# Reading a Nanobody Interface, One Question at a Time

The target is a DUF1934 domain-containing protein.

Target sequence: MTSQEIEIEWVSRIPGSRSPLRMSLRGRLKEGTDGFYLTYRAEGASQYIIKFTKGEALIRRRGQYPLRQPLKLGKSLHGKLGTPSGNLATEAAAESITATWSPESGSGAAGLVYRLNIQGEDAGTFRITWSFMRL

Starting nanobody sequence: EVQLVESGGGLVQAGGSLGLSCSASGLIFRFYFMGWYRQAPGKQREFVARILNDGSTDYADTVKGRFTISRDNAKNTVYLQMNSLKPEDTAVYYCSSEIVMQPPYWGQGTLVTVSS

Modelled complex:
């Protein structure tokens, strides 16, 4: 299964903001048996590795705040966020997980809507979309 | 709209002190990790200091003991107190904010110049 270079339009809506946050990123897509992986670098040296499968996602980040956050539609799952002072507990309740990739057109999209708790406190509902296409 | 606005930059003599602040809007401040980074001309942006939502702090080795980061959640503001400044501290200083699963958001920067 080959890795392909892609351009990503990342859009996020966070609690407390009226306008979305937007970035254009360059990354890679790798097809898997039951879904696909996105890999991209953002914000200094932080690398994101995101696996999408049916109704599920796994978000990993390497860098100054390492992260492992599983997501499953309709479930609240524990994650772990690394900091210099130790790990922080996270919990994400996925309300929507969508992911599509068309090898024929070389385009796809992914979306997450999730409620986030950080060390037991409700941080609100976050919405992220990725739109991507083969370079 | 998320906005991070830095202020307090300027010209200062070596050995002097300067306080920076960064005002945040469009986010629920208490959940965010806040940080300061700097970029000198021709160099990559480098970490300076960070303060987590629980108040714990971390510093680059080059500024430890001289710089202090703090936050005031009631004012949605993060501060960087810089003491014992050196010419090599000359840079544009950027405020950052970060929460789980989101890339950091950045301010526009404030210039600090330290003269000999």
């Amino acid at each position: 299964m080959t890795s392909q270079e892609i351009e990503i339009e990342w859009v996020s809506r966070i609690p407390g903001s009226r306008s979305p946050l937007r970035m254009s990123l360059r990354g890679r897509l790798k097809e898997g048996t039951d879904g696909f992986y996105l890999t991209y670098r953002a914000e200094g040296a932080s690398q994101y590795i995101i696996k999408f499968t049916k109704g599920e996602a796994l978000i990993r980040r390497r860098g100054q705040y390492p992260l492992r956050q599983p997501l499953k539609l309709g479930k609240s799952l524990h994650g772990k966020l690394g900091t210099p002072s130790g790990n922080l507990a996270t919990e994400a309740a996925a309300e929507s997980i969508t992911a599509t990739w068309s090898p024929e057109s070389g385009s796809g999209a992914a979306g997450l809507v999730y409620r986030l708790n950080i060390q037991g406190e409700d941080a609100g509902t976050f919405r992220i979309t990725w739109s991507f296409m083969r370079l | 709209e998320v906005q991070l606005v830095e202020s307090g930059g300027g010209l200062v003599q070596a050995g002097g002190s300067l306080g920076l602040s960064c005002s945040a809007s469009g986010l629920i401040f208490r959940f965010y990790f806040m940080g300061w980074y700097r970029q000198a001309p021709g160099k990559q942006r480098e970490f300076v200091a960070r303060i987590l939502n629980d108040g714990s702090t971390d510093y680059a080795d080059t500024v430890k003991g001289r710089f202090t980061i703090s936050r005031d959640n009631a004012k949605n503001t993060v501060y960087l107190q810089m003491n014992s400044l050196k010419p090599e501290d000359t840079a544009v200083y950027y405020c950052s904010s970060e929460i789980v699963m989101q890339p950091p958001y950045w301010g526009q920067g404030t210039l600090v110049t330290v003269s000999s």

Every structure and every binding effect discussed here is computed; none has been measured in a laboratory.

## 1. Proline 103 to glycine

What does a side chain at position 103 do for the binder? Pro103 sits in the third binding loop, CDR3, against the target's Trp10, Met23 and Ala42. This substitution takes the side chain away. Predicted affinity falls, and the design is left as it was. The model cannot place Gly103 reliably, so no new contacts can be read. Glycine has no side chain to cover those nonpolar neighbours, which is probably part of the loss.

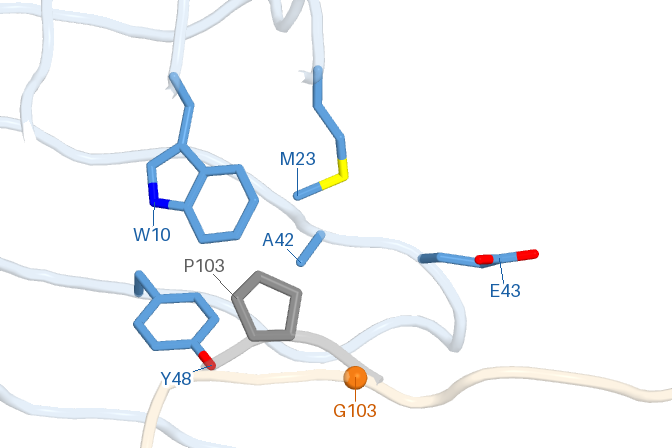
Proline 103 to glycine, with target residues Trp10, Met23, Ala42, Glu43 and Tyr48; the old side chain is gray, the new one orange and the target's residues blue. Here and below, any dashes link polar atoms that lie close in one sampled model; some don't hold up in repeat predictions, and the text doesn't count them.

## 2. Isoleucine 99 to lysine

Can a charged side chain work where a greasy one sits? Ile99, also in CDR3, lies against the target's Leu116, Ile118 and Phe126. Lysine is longer and carries a positive charge. The modelled interaction gets much weaker, and isoleucine stays. Lys99 has no dependable position in the model. The likely reason is simple: a charge is poorly suited to a nonpolar patch.

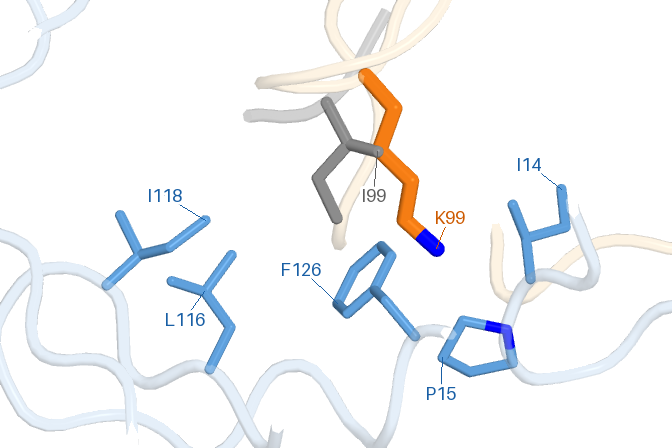
Isoleucine 99 to lysine, with target residues Ile14, Pro15, Leu116, Ile118 and Phe126.

## 3. Proline 104 to alanine

Next door, how much does the proline ring matter? Pro104 in CDR3 rests against the target's Glu43, and alanine offers far less surface. This mutant scores above the best design so far, so Ala104 is carried forward. Yet Ala104 makes only a faint touch on Glu43. The contacts shrink while the prediction improves, and they do not explain why.

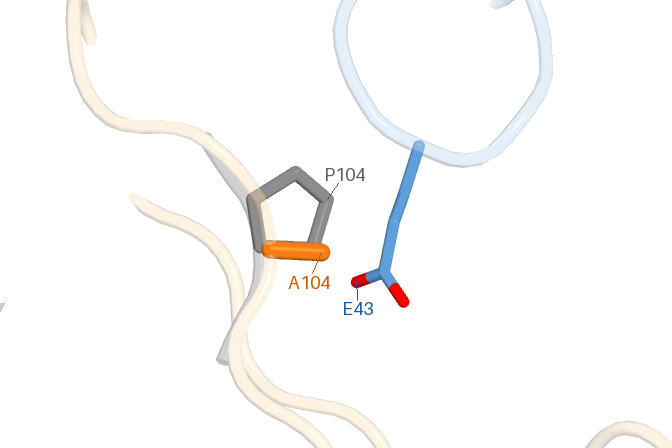
Proline 104 to alanine, with target residue Glu43.

## 4. Proline 103 to leucine

With Ala104 in place, what happens if position 103 gets a larger nonpolar side chain? Pro103 still touches the target's Trp10, Met23 and Ala42. With leucine there, predicted affinity falls, and proline is kept. Leu103 holds on to Trp10 but loses Met23 and Ala42. Leucine's extra size seems not to be put to use in this setting.

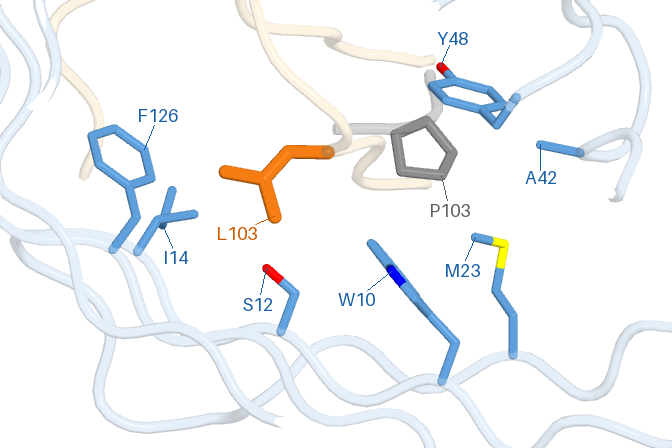
Proline 103 to leucine, with target residues Trp10, Ser12, Ile14, Met23, Ala42, Tyr48 and Phe126.

## 5. Valine 100 to proline

Does the middle of CDR3 need valine's reach? Val100 contacts four target residues: Leu67, Leu81, Thr90 and Leu116. The substitution brings in proline, and the modelled interaction gets stronger. Pro100 joins the best design so far, although it keeps only Thr90. Nearby, the binder's Gln102 trades the target's Trp10 for Ile14, and Phe33 lets go of Thr83. Counting neighbours would have suggested the opposite, so the gain remains unexplained by contacts.

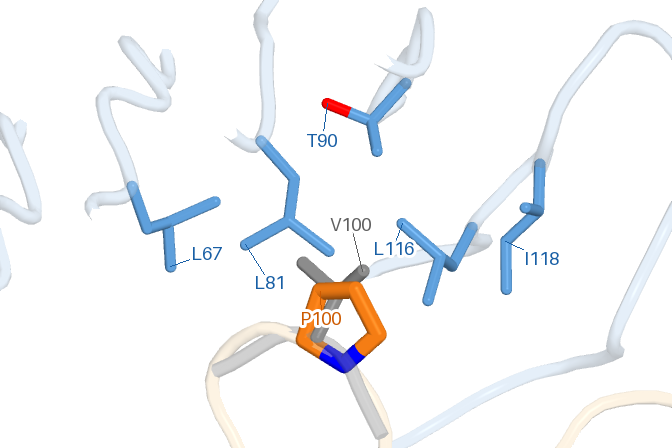
Valine 100 to proline, with target residues Leu67, Leu81, Thr90, Leu116 and Ile118.

## 6. Glycine 26 to isoleucine, aspartate 58 to valine, proline 103 to methionine

What if three loops change together? In CDR1, Gly26 lightly brushes the target's Ile14, Pro15, Gly16 and Ser17. In CDR2, Asp58 lies against Pro84. In CDR3, Pro103 covers Trp10 and Met23. All three residues become larger or more nonpolar.

Predicted affinity falls sharply, and none of the three is kept. Met103 actually gains neighbours, reaching Trp10, Met23, Leu25, Ala42, Glu43 and Tyr48. But Ile26 and Val58 hold no steady contact, the binder shifts on the target, and the binder's Ile99 loses Leu116. Local gains at 103 evidently do not rescue the whole, and the trio cannot be split into separate blame.

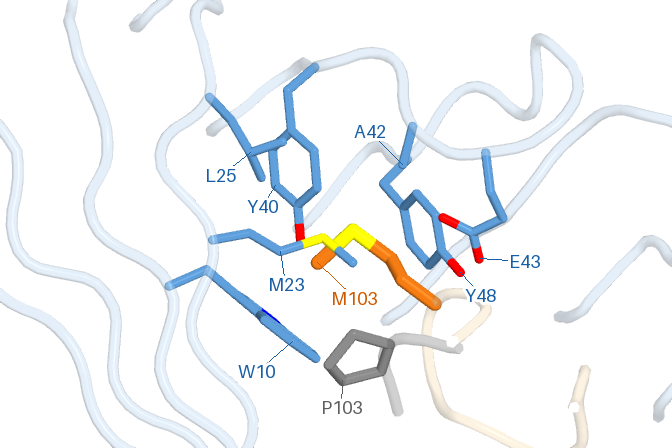
Proline 103 to methionine, with target residues Trp10, Met23, Leu25, Tyr40, Ala42, Glu43 and Tyr48.

## 7. Phenylalanine 31 to tyrosine

Would one added hydroxyl help in CDR1? Phe31 leans on the target's Glu121, Asp122 and Ala123, two of them acidic. Tyrosine keeps the ring and adds a polar group. The mutant scores below the best design so far, and Phe31 stays.

Tyr31 does form a hydrogen bond to the backbone of Asp122, but it gives up Glu121. Elsewhere, the backbone hydrogen bond from the binder's Glu1 to Ser17 disappears. The new bond apparently does not repay what is lost.

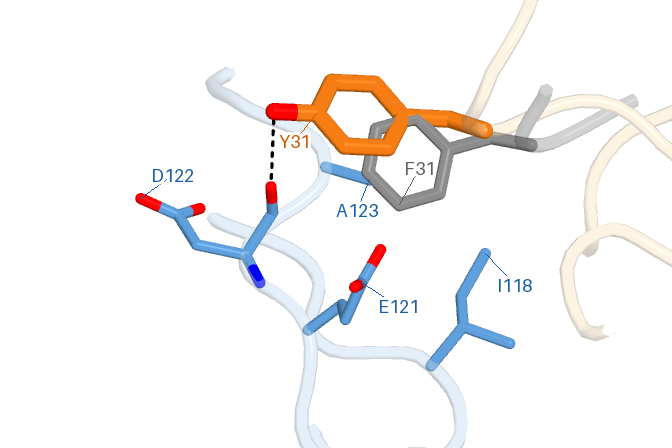
Phenylalanine 31 to tyrosine, with target residues Ile118, Glu121, Asp122 and Ala123.

## 8. Arginine 50 to glutamate, tyrosine 105 to phenylalanine

Can position 50 reverse its charge while position 105 loses a hydroxyl? Arg50, in CDR2, hydrogen-bonds to the target's Gln64 and lies on Tyr65. Tyr105, in CDR3, covers Ile14 and Leu21. Predicted affinity rises, and both substitutions are carried forward.

Glu50 now hydrogen-bonds to Thr83 and Ser85, including the backbone of Ser85, and rests on Pro84. Phe105 keeps Leu21 only. Glutamate's polar end plausibly suits those hydroxyl-bearing neighbours, but the two changes arrive together, so neither can claim the gain.

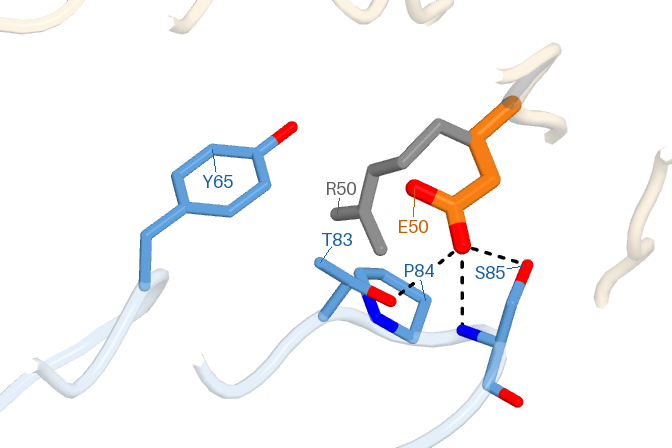
Arginine 50 to glutamate, with the old binder laid onto the new pose and target residues Tyr65, Thr83, Pro84 and Ser85.

## 9. Asparagine 53 to tyrosine, proline 103 to leucine, alanine 104 to proline

Leucine 103 returns here in new company: does the company matter? Asn53, in CDR2, hydrogen-bonds to the target's Gln119. Pro103 touches Trp10 and Glu43, while Ala104 makes a backbone hydrogen bond to Glu43.

This mutant scores above the best design so far, and all three substitutions are carried forward, restoring the original proline at 104. Tyr53 hydrogen-bonds to Glu121 and to the backbone of Ile118, and lies along Ile118 and Gln119. Leu103 now reaches Trp10, Met23, Leu25, Tyr40 and Tyr48, and Pro104 meets Ala42. Broader nonpolar cover around 103 probably helps, though the three shares cannot be separated. Leucine alone fell short earlier, on a different background.

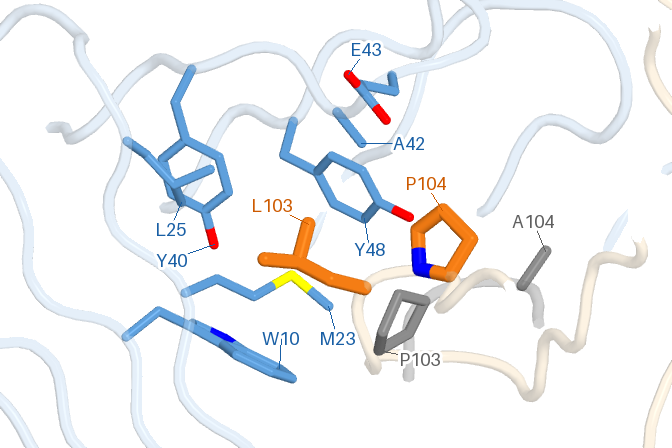
Proline 103 to leucine and alanine 104 to proline, with target residues Trp10, Met23, Leu25, Tyr40, Ala42, Glu43 and Tyr48.

## 10. Leucine 52 to valine, methionine 101 to proline

How particular is the target about the shape of nonpolar side chains? Leu52, in CDR2, touches the target's Thr83. Met101, in CDR3, spans Ile59, Gln69, Leu71, Ala92 and Tyr114. Both replacements are nonpolar, but smaller.

The modelled interaction gets much weaker, and both originals stay. Val52 gains Tyr65 and Pro84 beside Thr83. Pro101 keeps Ile59 and Tyr114 and adds Leu67, but loses Gln69, Leu71 and Ala92. The shorter reach at 101 is a reasonable suspect, not a proven one, since the pair was never separated.

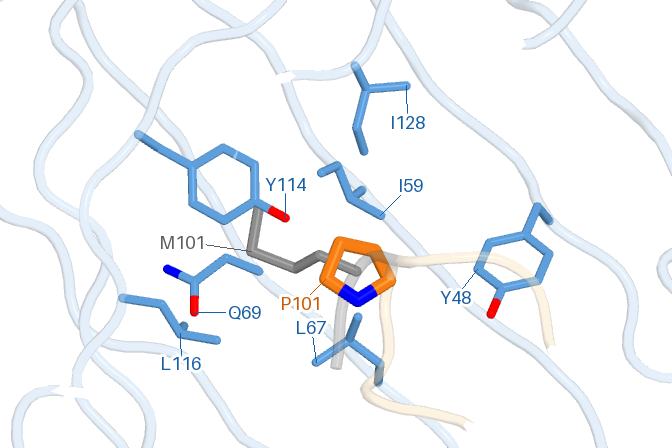
Methionine 101 to proline, with target residues Tyr48, Ile59, Leu67, Gln69, Tyr114, Leu116 and Ile128.

## 11. Leucine 103 to phenylalanine

If leucine fills the space at 103, would an aromatic ring fill it better? Leu103 touches the target's Trp10, Met23, Leu25, Tyr40 and Tyr48. With phenylalanine, predicted affinity falls a long way, so leucine stays.

Phe103 keeps most of those neighbours, exchanging Tyr48 for Ala42. The damage shows elsewhere: the binder's Phe31 loses Asp122, Phe33 loses Thr83 and Pro100 loses Ile118. The bulkier ring may fit only at its neighbours' expense.

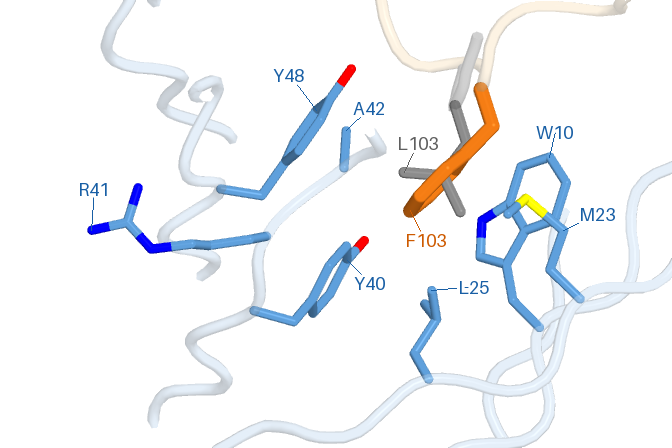
Leucine 103 to phenylalanine, with target residues Trp10, Met23, Leu25, Tyr40, Arg41, Ala42 and Tyr48.

## 12. Proline 100 to threonine

Could a polar side chain replace Pro100? The proline rests on the target's Thr90 and Ile118. Threonine is similar in size but has a hydroxyl. This mutant scores far below the best design so far, and proline remains.

Thr100 finds Leu67 and Leu116, and its backbone hydrogen-bonds to Arg61. Meanwhile the binder's Met101 loses Ala92 and Leu103 loses Tyr40. A hydroxyl among largely nonpolar neighbours may be a poor match, though the contacts alone hardly account for so large a drop.

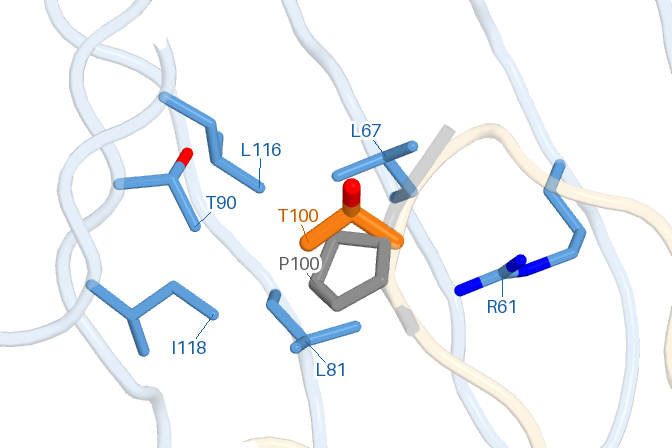
Proline 100 to threonine, with target residues Arg61, Leu67, Leu81, Thr90, Leu116 and Ile118.

## 13. Glutamate 50 to serine

Does position 50 need its negative charge? Glu50 both hydrogen-bonds to the target's Tyr65 and rests against it. Serine is shorter and uncharged. Predicted affinity is essentially unchanged, so the design keeps glutamate. Ser50 still hydrogen-bonds to Tyr65 but no longer lies against it. A small polar group seems to be enough here.

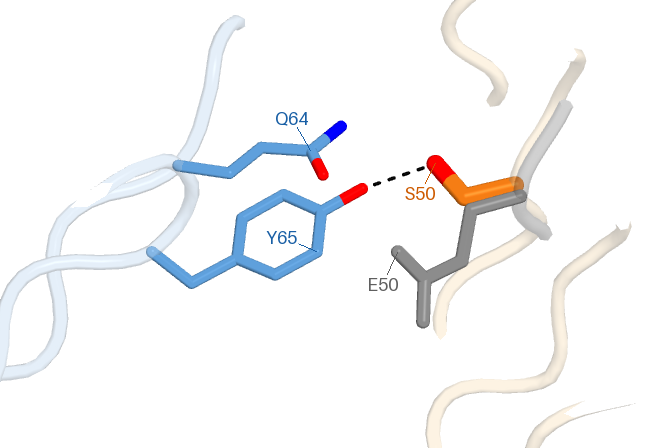
Glutamate 50 to serine, with target residues Gln64 and Tyr65.

## 14. Glycine 26 to threonine, tyrosine 32 to phenylalanine

What do two lightly engaged CDR1 positions contribute? Gly26 grazes the target's Ile14, Pro15, Gly16 and Ser17; Tyr32 grazes Ile14 and Phe126. One substitution adds a side chain, the other removes a hydroxyl.

The modelled interaction gets much weaker, and neither is kept. Thr26 retains only light touches on Ile14 and Pro15, while Phe32 settles more firmly on Ile14. Contacts shift around them: the binder's Val2 loses Leu21 and Asp58 loses Pro84. Added bulk at 26 may be disruptive, but this pair cannot show it alone.

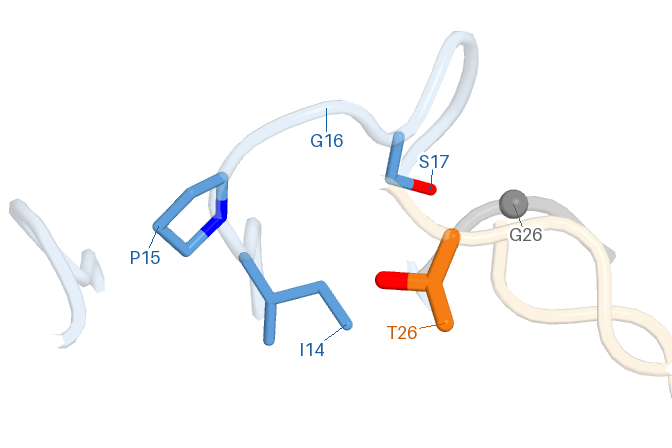
Glycine 26 to threonine, with target residues Ile14, Pro15, Gly16 and Ser17.

## 15. Phenylalanine 33 to tyrosine, proline 104 to isoleucine

Can a hydroxyl be tolerated at 33 while 104 grows? Phe33, in CDR1, is surrounded by the target's Tyr65, Leu81, Thr83 and Leu88. Pro104 rests on Ala42. Predicted affinity falls steeply, and both originals stay. The model gives neither new residue a trustworthy position, so there are no contacts to interpret. Polarity beside the two leucines may hurt, but isoleucine 104 could be equally responsible.

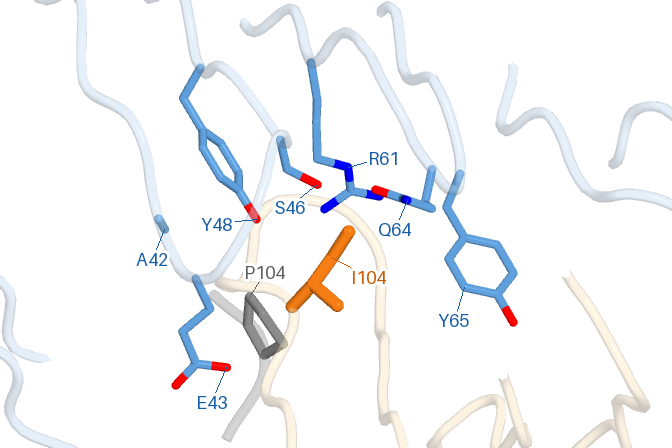
Proline 104 to isoleucine, with target residues Ala42, Glu43, Ser46, Tyr48, Arg61, Gln64 and Tyr65.

## 16. Tyrosine 32 to threonine

Taken by itself, does Tyr32 matter? Its touches on the target's Ile14 and Phe126 are light, and threonine is much smaller. The mutant scores far below the best design so far, so tyrosine stays.

Thr32 makes no lasting contact. The binder's Val2 also loses Ile14, Ile99 loses Leu116, and Tyr37 drops its hydrogen bond to Gln64. Losing the large aromatic side chain may unsettle these neighbours; Tyr32's own slight contacts do not explain the size of the fall.

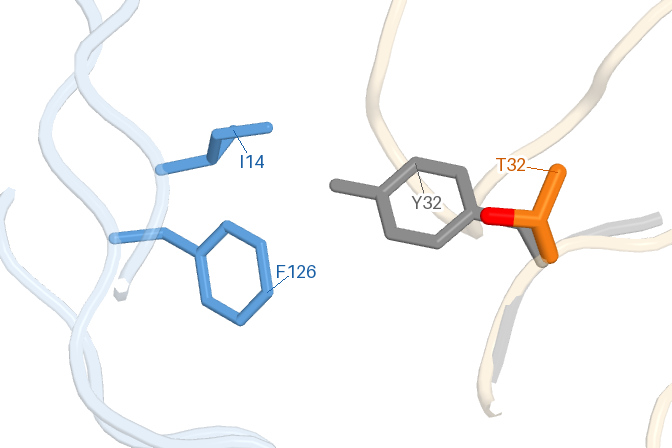
Tyrosine 32 to threonine, with target residues Ile14 and Phe126.

## 17. Tyrosine 32 to leucine, isoleucine 99 to valine, phenylalanine 105 to leucine

Is being nonpolar enough, whatever the size? Tyr32 grazes the target's Ile14 and Phe126, Ile99 covers Leu116, Ile118 and Phe126, and Phe105 sits on Leu21. Each becomes a smaller nonpolar residue.

Predicted affinity falls heavily, and all three originals stay. Val99 keeps only Phe126, while Leu32 and Leu105 hold nothing steadily. Reduced size fits the lost coverage, but the shares remain tangled.

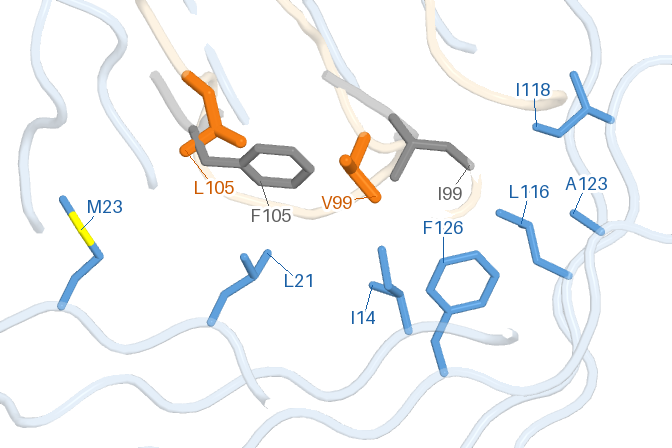
Isoleucine 99 to valine and phenylalanine 105 to leucine, with target residues Ile14, Leu21, Met23, Leu116, Ile118, Ala123 and Phe126.

## 18. Glycine 26 to asparagine

And if Gly26 alone gains a polar side chain? The glycine brushes the target's Ile14, Pro15, Gly16 and Ser17. The modelled interaction gets much weaker, and glycine stays. Asn26 makes firmer contact with Ser17, yet the binder's Leu103 loses Tyr40. The position probably has little room for any side chain.

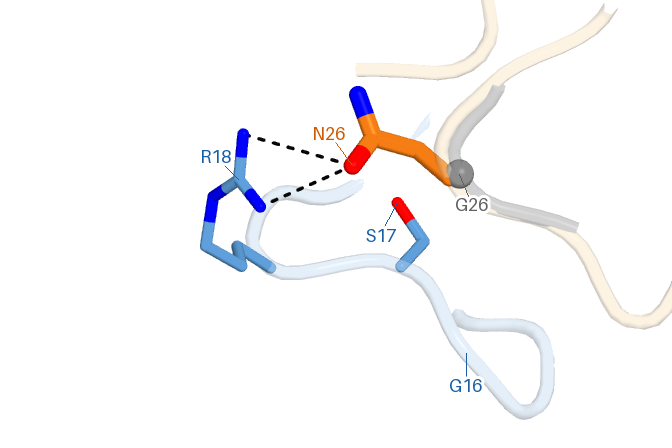
Glycine 26 to asparagine, with target residues Gly16, Ser17 and Arg18.

## What this target wants from a binder

The best design overall is the one from mutant 9, predicted to bind far better than the start. It carries glutamate 50, tyrosine 53, proline 100, leucine 103 and phenylalanine 105, with the original proline at 104.

Final nanobody sequence: EVQLVESGGGLVQAGGSLGLSCSASGLIFRFYFMGWYRQAPGKQREFVAEILYDGSTDYADTVKGRFTISRDNAKNTVYLQMNSLKPEDTAVYYCSSEIPMQLPFWGQGTLVTVSS

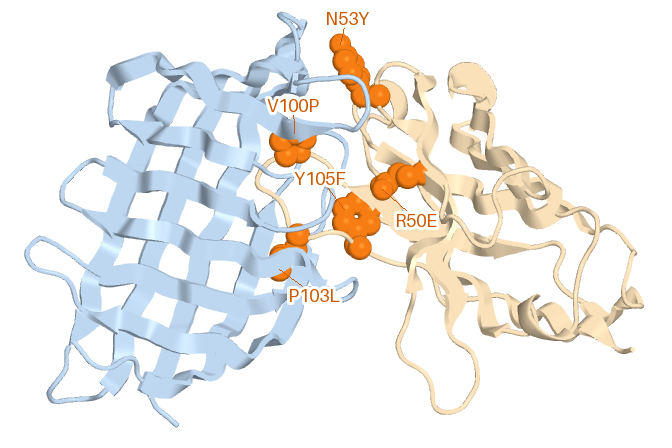
The whole final complex, with the target pale blue, the binder pale orange and the side chains that differ from the start shown as orange spheres.

The predictions favor a nonpolar CDR3 core. Keep isoleucine at 99, where lysine alone does great harm, and proline at 100, which beats both valine and threonine. Leucine at 103 does well alongside Tyr53 and Pro104, but not on the earlier background; glycine and phenylalanine both lose there. Methionine 101 and phenylalanine 105 look worth keeping, although their replacements were tried only in combination.

In CDR1, the predictions favor glycine at 26, phenylalanine at 31 and tyrosine at 32. Phenylalanine 33 also looks well placed, with less certainty. In CDR2, position 50 accepts glutamate or serine, so polarity seems to matter more than charge. Tyrosine 53 offers both a ring and hydrogen bonds, though its own share of the gain is unknown.

Avoid charge near the target's Leu116, Ile118 and Phe126, and avoid side chains at 26. Above all, do not simply count contacts: some substitutions gain neighbours and still lose predicted affinity.